Biochemist: A glutamate on one of the target's helices sits amid framework and loop side chains of our nanobody. The target is the cytochrome c oxidase copper chaperone: MSTLSAASLESSAGTGSTEQKKPLKPCCACPETKKVRDACIIEKGEEKCTDLIEAHKECMRALGFKI

The starting nanobody, numbered sequentially rather than by an antibody scheme, is: QVQLQESGGGLVQPGGSLRLSCAASGSTSNIIMMGWYRQDPGKGRELVALILAGGRAVYAGSVKGRFTISRDNAKNTVYLEMSSLKPEDTAVYYCNAKKLIEPGVALEFWGQGTQVTVSS

Structure prediction before any mutation:
């Protein structure tokens, strides 16, 4: 494939779309907030991580889990 | 369905500041969170910051106190204000959005990424 083919890649497609996700289990939902919550708890103890605990719960509720 | 467009990246000196923007367009109803991730070559994407639909923000420990995420609901745009930038903040920054389509089921959308380079 030539460099001209790369230049003509002015890109037939946009970008930024993602695949439809499978249903999530409560154990595995919201990995981002879970990771930050867990790191805080390990470092500072649970009592100093209330904001991050609430953030994870809020994320879980936004996905429709009853927490 | 949802298109995410990042802007604001660039080259900056250590200690400098940048503001990233991510505009969402298309079918933007039921977006329950938006955020920023970054990726070094050869590594997975790491969370930088996210903002929930209710306005609560969450930050990675390495950026807390230096970065601020915010959202303009009227424009469907999130911002990342980056200050006190360090060489280790150098990465491609990606915008991410999650849209709820039914309980327990969400679609995830990524932007194309914007390069941030912190170098003296």
């Amino acid at each position: 494939m030539s460099t001209l083919s790369a230049a003509s890649l002015e890109s037939s497609a946009g970008t930024g779309s993602t695949e439809q996700k499978k249903p999530l289990k409560p154990c595995c939902a919201c990995p981002e907030t879970k990771k930050v919550r867990d790191a805080c708890i390990i470092e500072k103890g649970e009592e100093k991580c209330t904001d991050l605990i609430e953030a994870h719960k809020e994320c879980m509720r936004a996905l429709g889990f009853k927490i | 369905q949802v298109q995410l467009q990042e802007s604001g990246g660039g080259l900056v000196q250590p200690g400098g500041s940048l503001r990233l923007s991510c505009a969402a367009s298309g079918s933007t109803s039921n977006i329950i969170m938006m955020g920023w991730y970054r990726q070094d070559p050869g590594k997975g994407r790491e969370l930088v910051a996210l903002i929930l639909a209710g306005g609560r923000a969450v930050y990675a420990g390495s950026v807390k106190g230096r970065f601020t995420i915010s959202r303009d609901n009227a424009k469907n745009t999130v911002y990342l204000e980056m200050s006190s930038l360090k060489p280790e903040d150098t990465a491609v920054y990606y915008c991410n959005a999650k849209k709820l389509i039914e309980p327990g089921v969400a679609l995830e959308f990524w932007g194309q990424g914007t390069q941030v380079t912190v170098s003296s």

Structural biologist: That glutamate is the target's E32, which hydrogen-bonds to binder Y37 and forms a salt bridge with binder K98. The CDR loops cover the target's helical surface from E54 to L63. All structures and binding effects here are computed, not measured.

Biochemist: Would you expect L100->W with V105->I to help engagement?

Structural biologist: No, it should hinder it. In CDR3, L100 packs against target L63, while V105 grazes target K21 and P23. The mutant has no reliable docked structure. Tryptophan may be too bulky, but either mutation could be responsible.

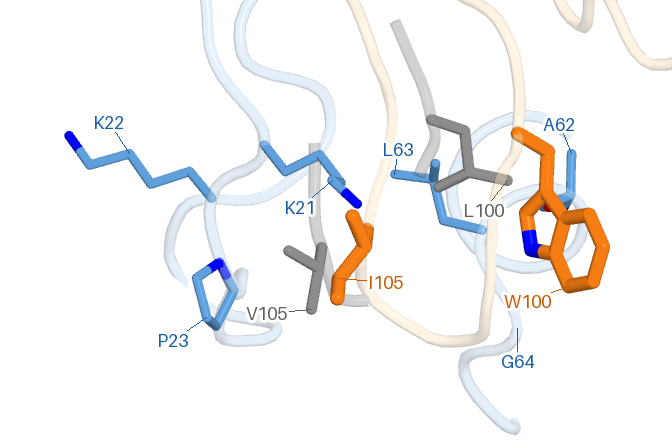
L100->W and V105->I near target K21, P23 and L63, with old side chains gray, new ones orange and target residues blue. These views use one predicted model apiece and draw its polar contacts as dashes; the text goes by what most predictions agree on, which may be fewer bonds.

Biochemist: With Y59->H and I101->T, does the binder hold on any differently?

Structural biologist: Not really, in the prediction. CDR2 position 59 brushes target V36 with either ring, and CDR3 position 101 goes from no steady contact to grazing target K21. Both seem peripheral.

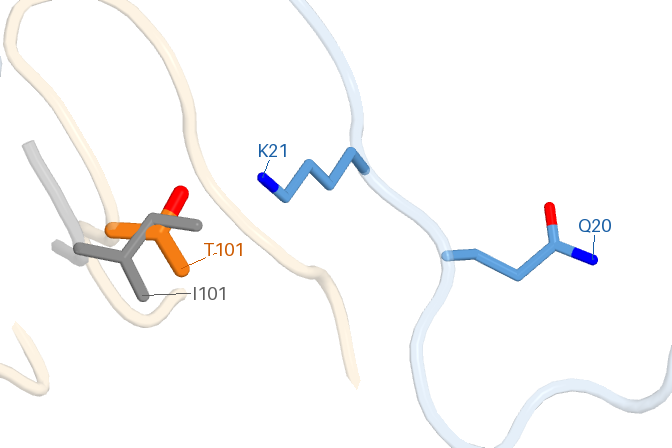
I101->T near target Q20 and K21.

Biochemist: Should L52->W go into affinity maturation?

Structural biologist: No, it is predicted to undermine binding. The binder's L52, in CDR2, rests on target A55, E58 and C59. With tryptophan the complex cannot be modelled confidently, suggesting that this patch suits a compact hydrophobic side chain.

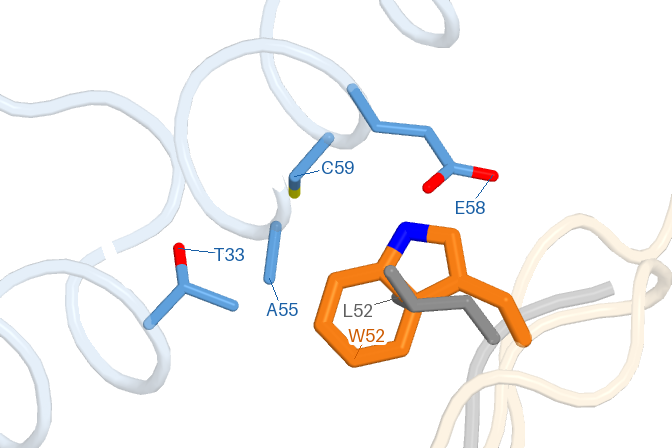
L52->W beside target T33, A55, E58 and C59.

Biochemist: Is G54->S favourable or unfavourable?

Structural biologist: Neither; it is predicted to be neutral. Glycine at this CDR2 position hardly reaches target E58, whereas serine hydrogen-bonds to it. Binder I101 gains packing on target K21, but binder L50 leaves target E32 and T33, perhaps offsetting the gains.

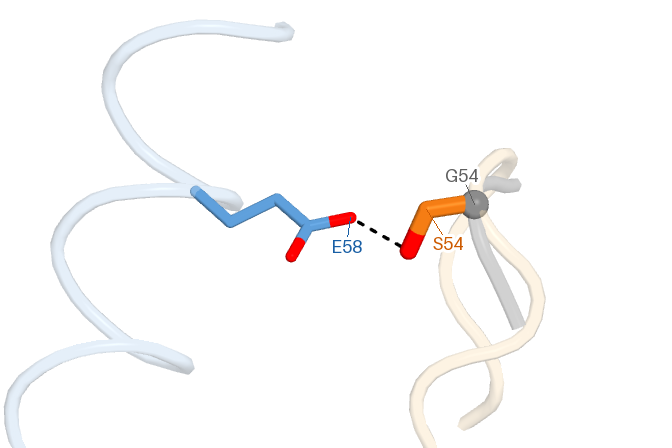
G54->S beside target E58.

Biochemist: What's the likely effect of L52->H with K98->Y?

Structural biologist: Likely a loss in binding, with no dependable pose. Histidine replaces the leucine resting on target A55, E58 and C59, and tyrosine removes the CDR3 charge paired with target E32. Either could matter.

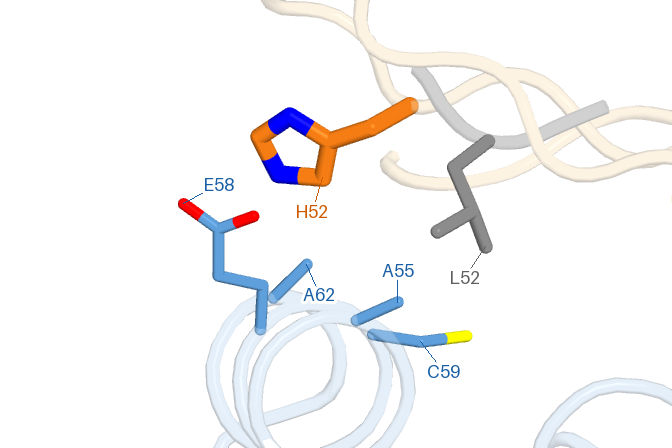
L52->H beside target A55, E58, C59 and A62.

Biochemist: Could you say whether Y59->F is a favourable change?

Structural biologist: It is computed to be neutral. Either ring only skims target V36, so the hydroxyl seems dispensable. Binder V105 picks up packing on target K21, to no evident benefit.

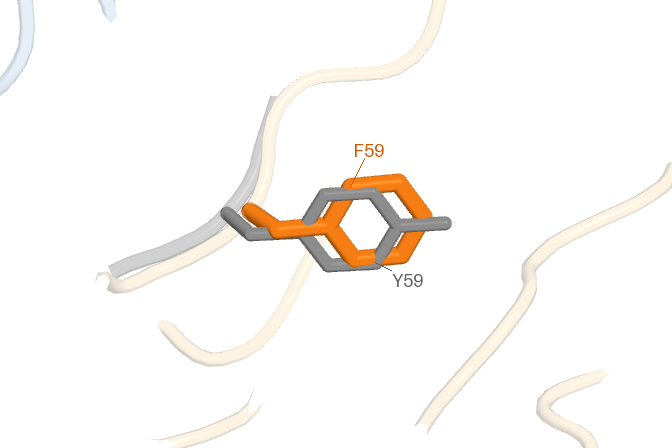
Y59->F, with no target residue close enough to be drawn.

Biochemist: Would you expect S29->D with I101->L to help?

Structural biologist: No, predicted engagement is unaffected. CDR1 position 29 makes no steady contact either way. L101, unlike the isoleucine, packs on target K21, as does binder V105 now, but leaning on that flexible lysine apparently adds little.

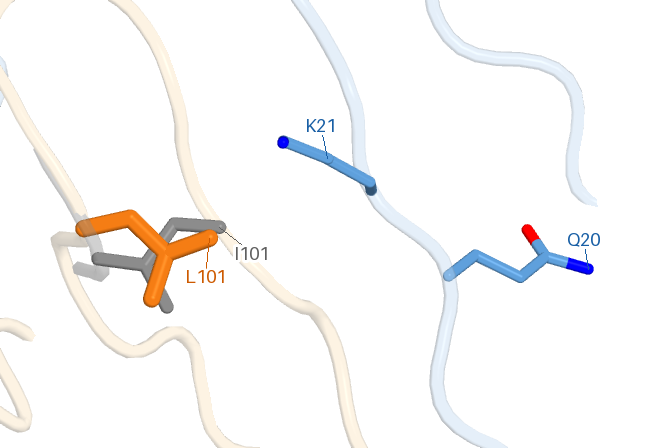
I101->L near target Q20 and K21.

Biochemist: If we swap in I32->A and G104->V, does the grip change?

Structural biologist: The modelled grip is much the same. In CDR1, alanine keeps the isoleucine's contact with target A62 but loses L63. In CDR3, valine retains the glycine's backbone hydrogen bonds to target L24 and L63 and adds packing on G64 and F65. With smaller shifts elsewhere, gains and losses may cancel.

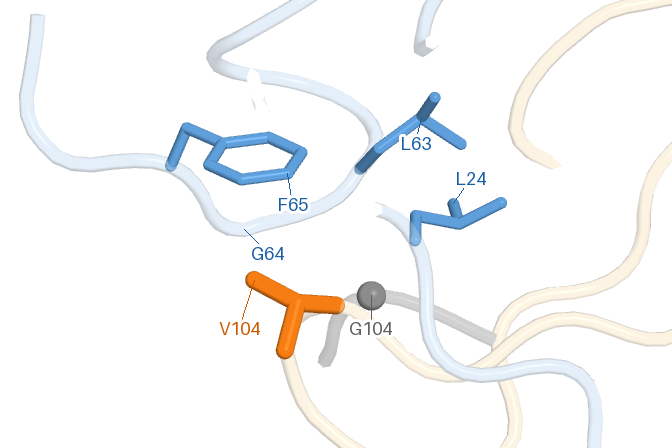
G104->V among target L24, L63, G64 and F65.

Biochemist: Does I32->T belong in the maturation round?

Structural biologist: It's optional, as predicted binding is unchanged. Threonine gives up packing on target L63 but stays against A62 and hydrogen-bonds to its backbone, apparently an even trade.

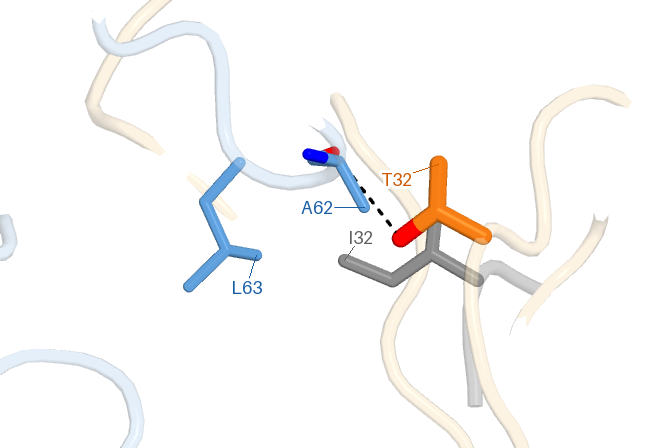
I32->T beside target A62 and L63.

Biochemist: Is G54->S with L100->A favourable or unfavourable?

Structural biologist: Favourable, by prediction, and this mutant becomes the parent sequence. S54 hydrogen-bonds to target E58 through both side chain and backbone. A100 only grazes target A62 and L63, where leucine packs against L63. Binder V58 gains the target's L52, while binder Y37 loses its hydrogen bond to target E32. Serine alone is neutral, so the smaller alanine may let the loops settle, but it is untested by itself.

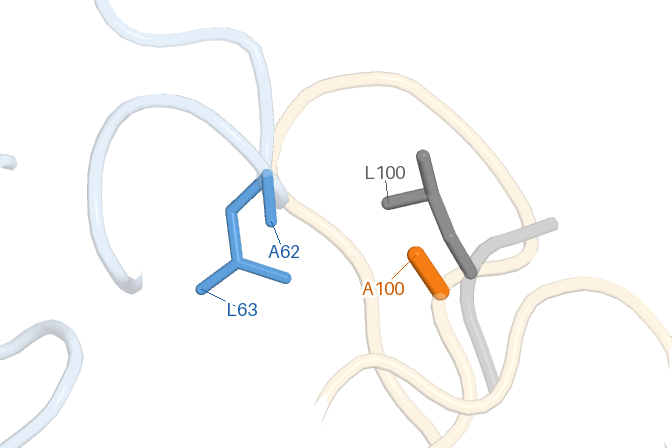
L100->A beside target A62 and L63.

Biochemist: What's the likely effect of G104->I?

Structural biologist: Likely no real change. The backbone bonds to target L24 and L63 persist, and isoleucine adds packing on P23 and F65. There is room for a side chain, though this one brings no clear gain.

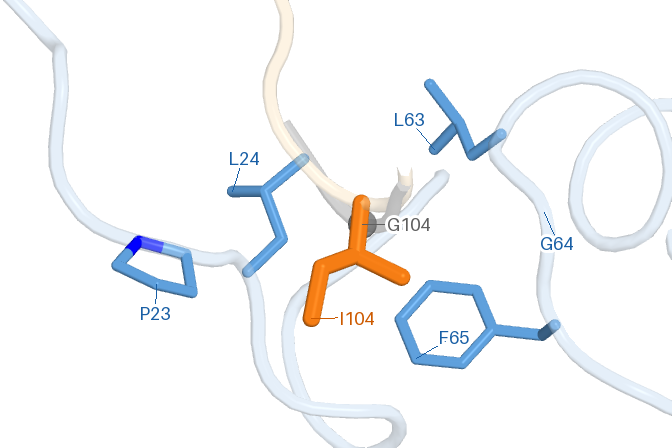
G104->I among target P23, L24, L63, G64 and F65, with the old binder laid onto the new pose.

Biochemist: Is S54->R with K98->N a favourable change?

Structural biologist: No, it is predicted to be unfavourable, and the docking becomes uncertain. Arginine replaces the serine bonded to target E58, and asparagine replaces a lysine that in this parent only brushes target P31 and E32. Arginine might fit poorly despite its complementary charge, or the lysine's charge might be missed.

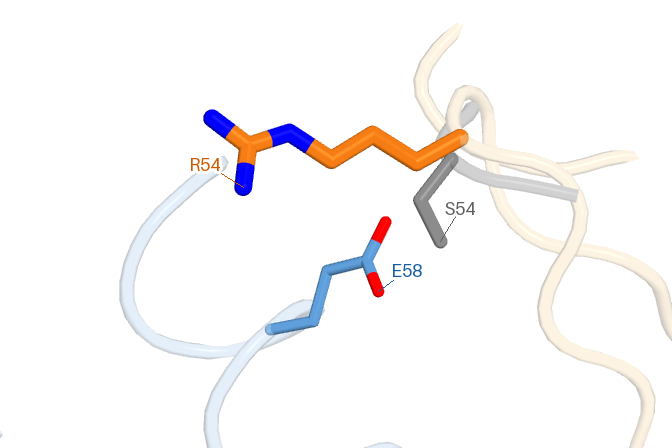
S54->R near target E58, with the mutant laid onto the parent's pose.

Biochemist: Would A100->E with A106->L help the binder engage?

Structural biologist: No, it should hinder engagement. Both CDR3 alanines lie lightly against target L63, and the mutant yields no trustworthy pose. A charge beside that leucine could be costly, as could the added bulk at either position.

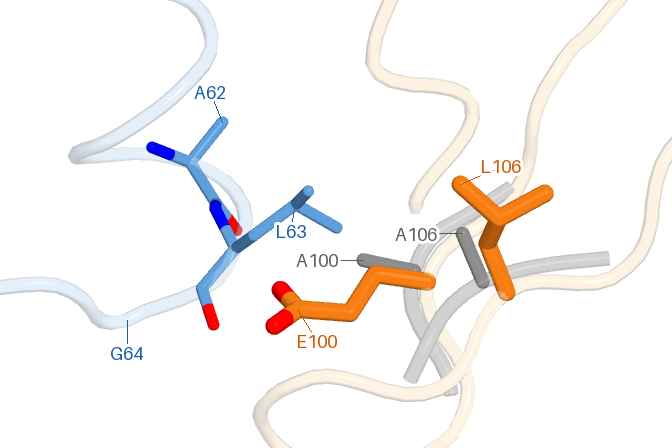
A100->E and A106->L near target A62, L63 and G64, with the mutant laid onto the parent's pose.

Biochemist: With G104->D, does the binder hold on differently?

Structural biologist: Yes, its predicted hold weakens. Aspartate packs on target F65 and keeps the backbone bond to L63, but the bond to L24 goes. A carboxylate probably suits these nonpolar surroundings poorly.

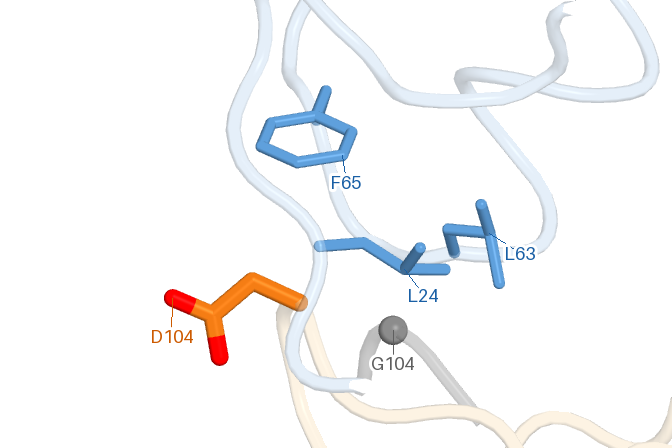
G104->D beside target L24, L63 and F65.

Biochemist: Should G104->Y go into affinity maturation?

Structural biologist: Yes, it gives a large predicted boost and becomes the parent sequence. Tyrosine preserves the backbone bonds to target L24 and L63 while packing across P23, G64 and F65. Valine and isoleucine each reach only part of that surface, so the broad ring probably makes the difference.

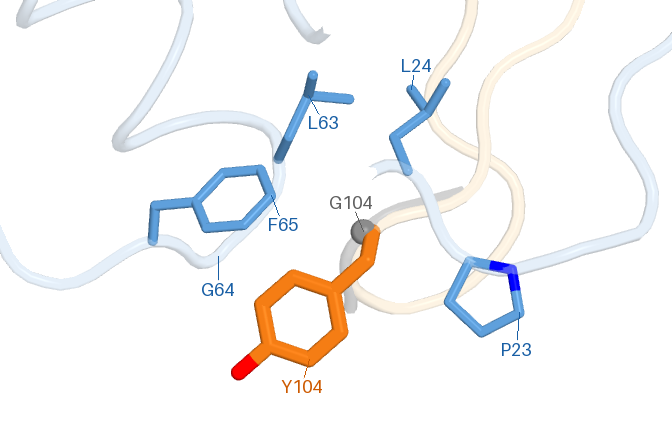
G104->Y among target P23, L24, L63, G64 and F65.

Biochemist: Is P103->S favourable or unfavourable?

Structural biologist: Neither, in the model. Proline and serine both just skim target L63, and CDR3 seems not to need the proline's rigidity.

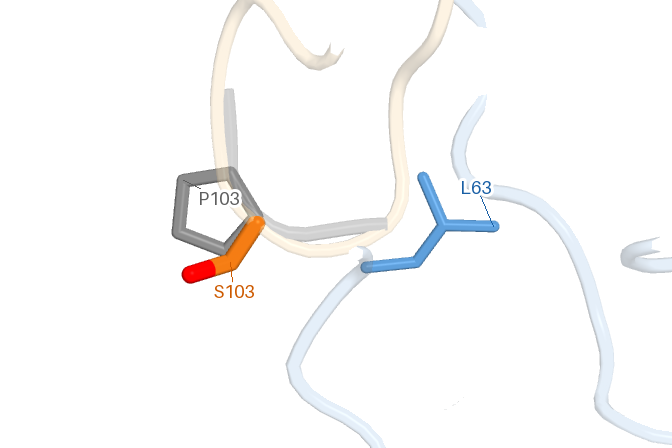
P103->S near target L63.

Biochemist: What's the likely effect of M33->E with L52->R?

Structural biologist: Likely a large loss in binding, with no credible pose. In the parent, CDR1's M33 packs on target E32 and C59, and binder L52 on target A55, E58 and C59. Both become charged over a largely nonpolar patch, and the new glutamate may also repel target E32. Their shares of the loss can't be separated.

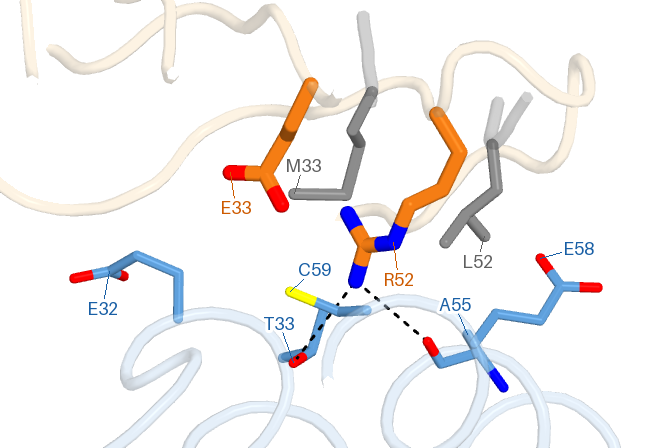
M33->E and L52->R near target E32, T33, A55, E58 and C59.

Biochemist: Could you say whether P103->I is favourable?

Structural biologist: It is predicted to be neutral. Isoleucine brushes target G64 as well as L63, but like proline it packs firmly on neither.

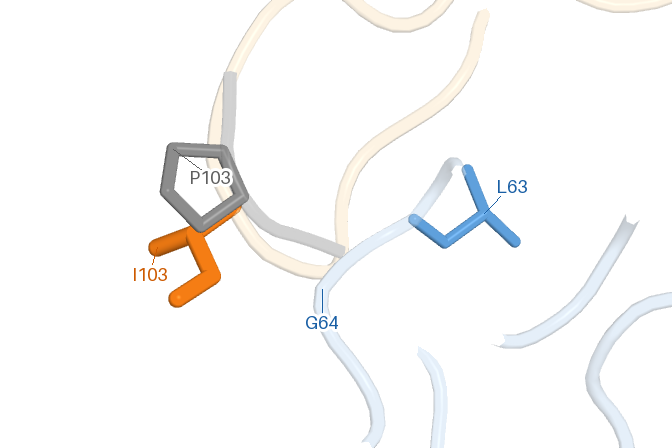
P103->I near target L63 and G64.

Biochemist: Would you expect M33->Y with K98->R to help engagement?

Structural biologist: Yes, it should help, and both mutations are kept. Y33 stays on target C59 but drops the methionine's contact with E32. K98 forms a salt bridge with target E32 in this parent, whereas R98 hydrogen-bonds to the backbone of target A29. Binder Y37 regains its hydrogen bond to target E32, binder I32 reaches target C59, and binder E108 no longer sits close to E32's like charge. That rearrangement may explain the gain, but neither mutation can be credited alone.

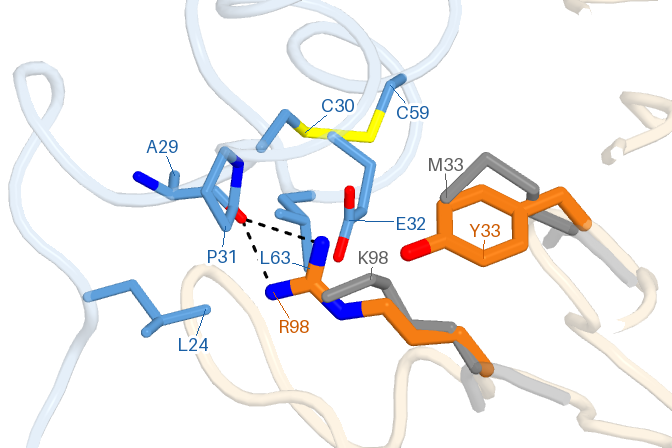
M33->Y and K98->R near target A29, E32, C59 and L63.

Biochemist: Which design comes out best overall?

Structural biologist: That mutant, which carries M33->Y, G54->S, K98->R, L100->A and G104->Y. Its modelled interface is confident, and it is predicted to bind far better than the start: QVQLQESGGGLVQPGGSLRLSCAASGSTSNIIYMGWYRQDPGKGRELVALILASGRAVYAGSVKGRFTISRDNAKNTVYLEMSSLKPEDTAVYYCNARKAIEPYVALEFWGQGTQVTVSS

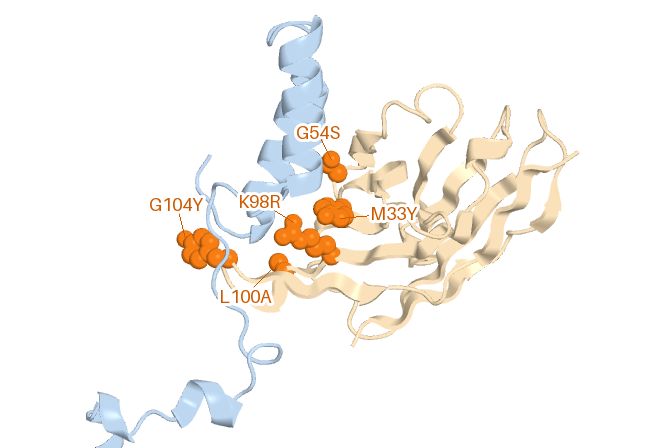
The final complex, with the target pale blue, the binder pale orange and side chains that differ from the start as orange spheres.

Biochemist: So what does this target want from a binder?

Structural biologist: The predictions favour tyrosine at binder position 104, covering target P23, G64 and F65 while its backbone bonds to L24 and L63. They favour leucine at binder 52 against target A55, E58 and C59, with binder I32 and Y33 also on C59. Around that core, binder S54 bonds to target E58, Y37 to target E32 and R98 to the backbone of target A29, while binder R56 pairs with target D51. A small residue at binder 100 and a positive one at 98 look preferable, though the evidence comes from paired mutations. Binder positions 29, 59, 101 and 103 tolerate the changes tried. The predictions argue against aspartate at 104 and tryptophan at 52 and, less certainly, against charge at 33, 52 or 100 and extra bulk at 54, 100 or 106.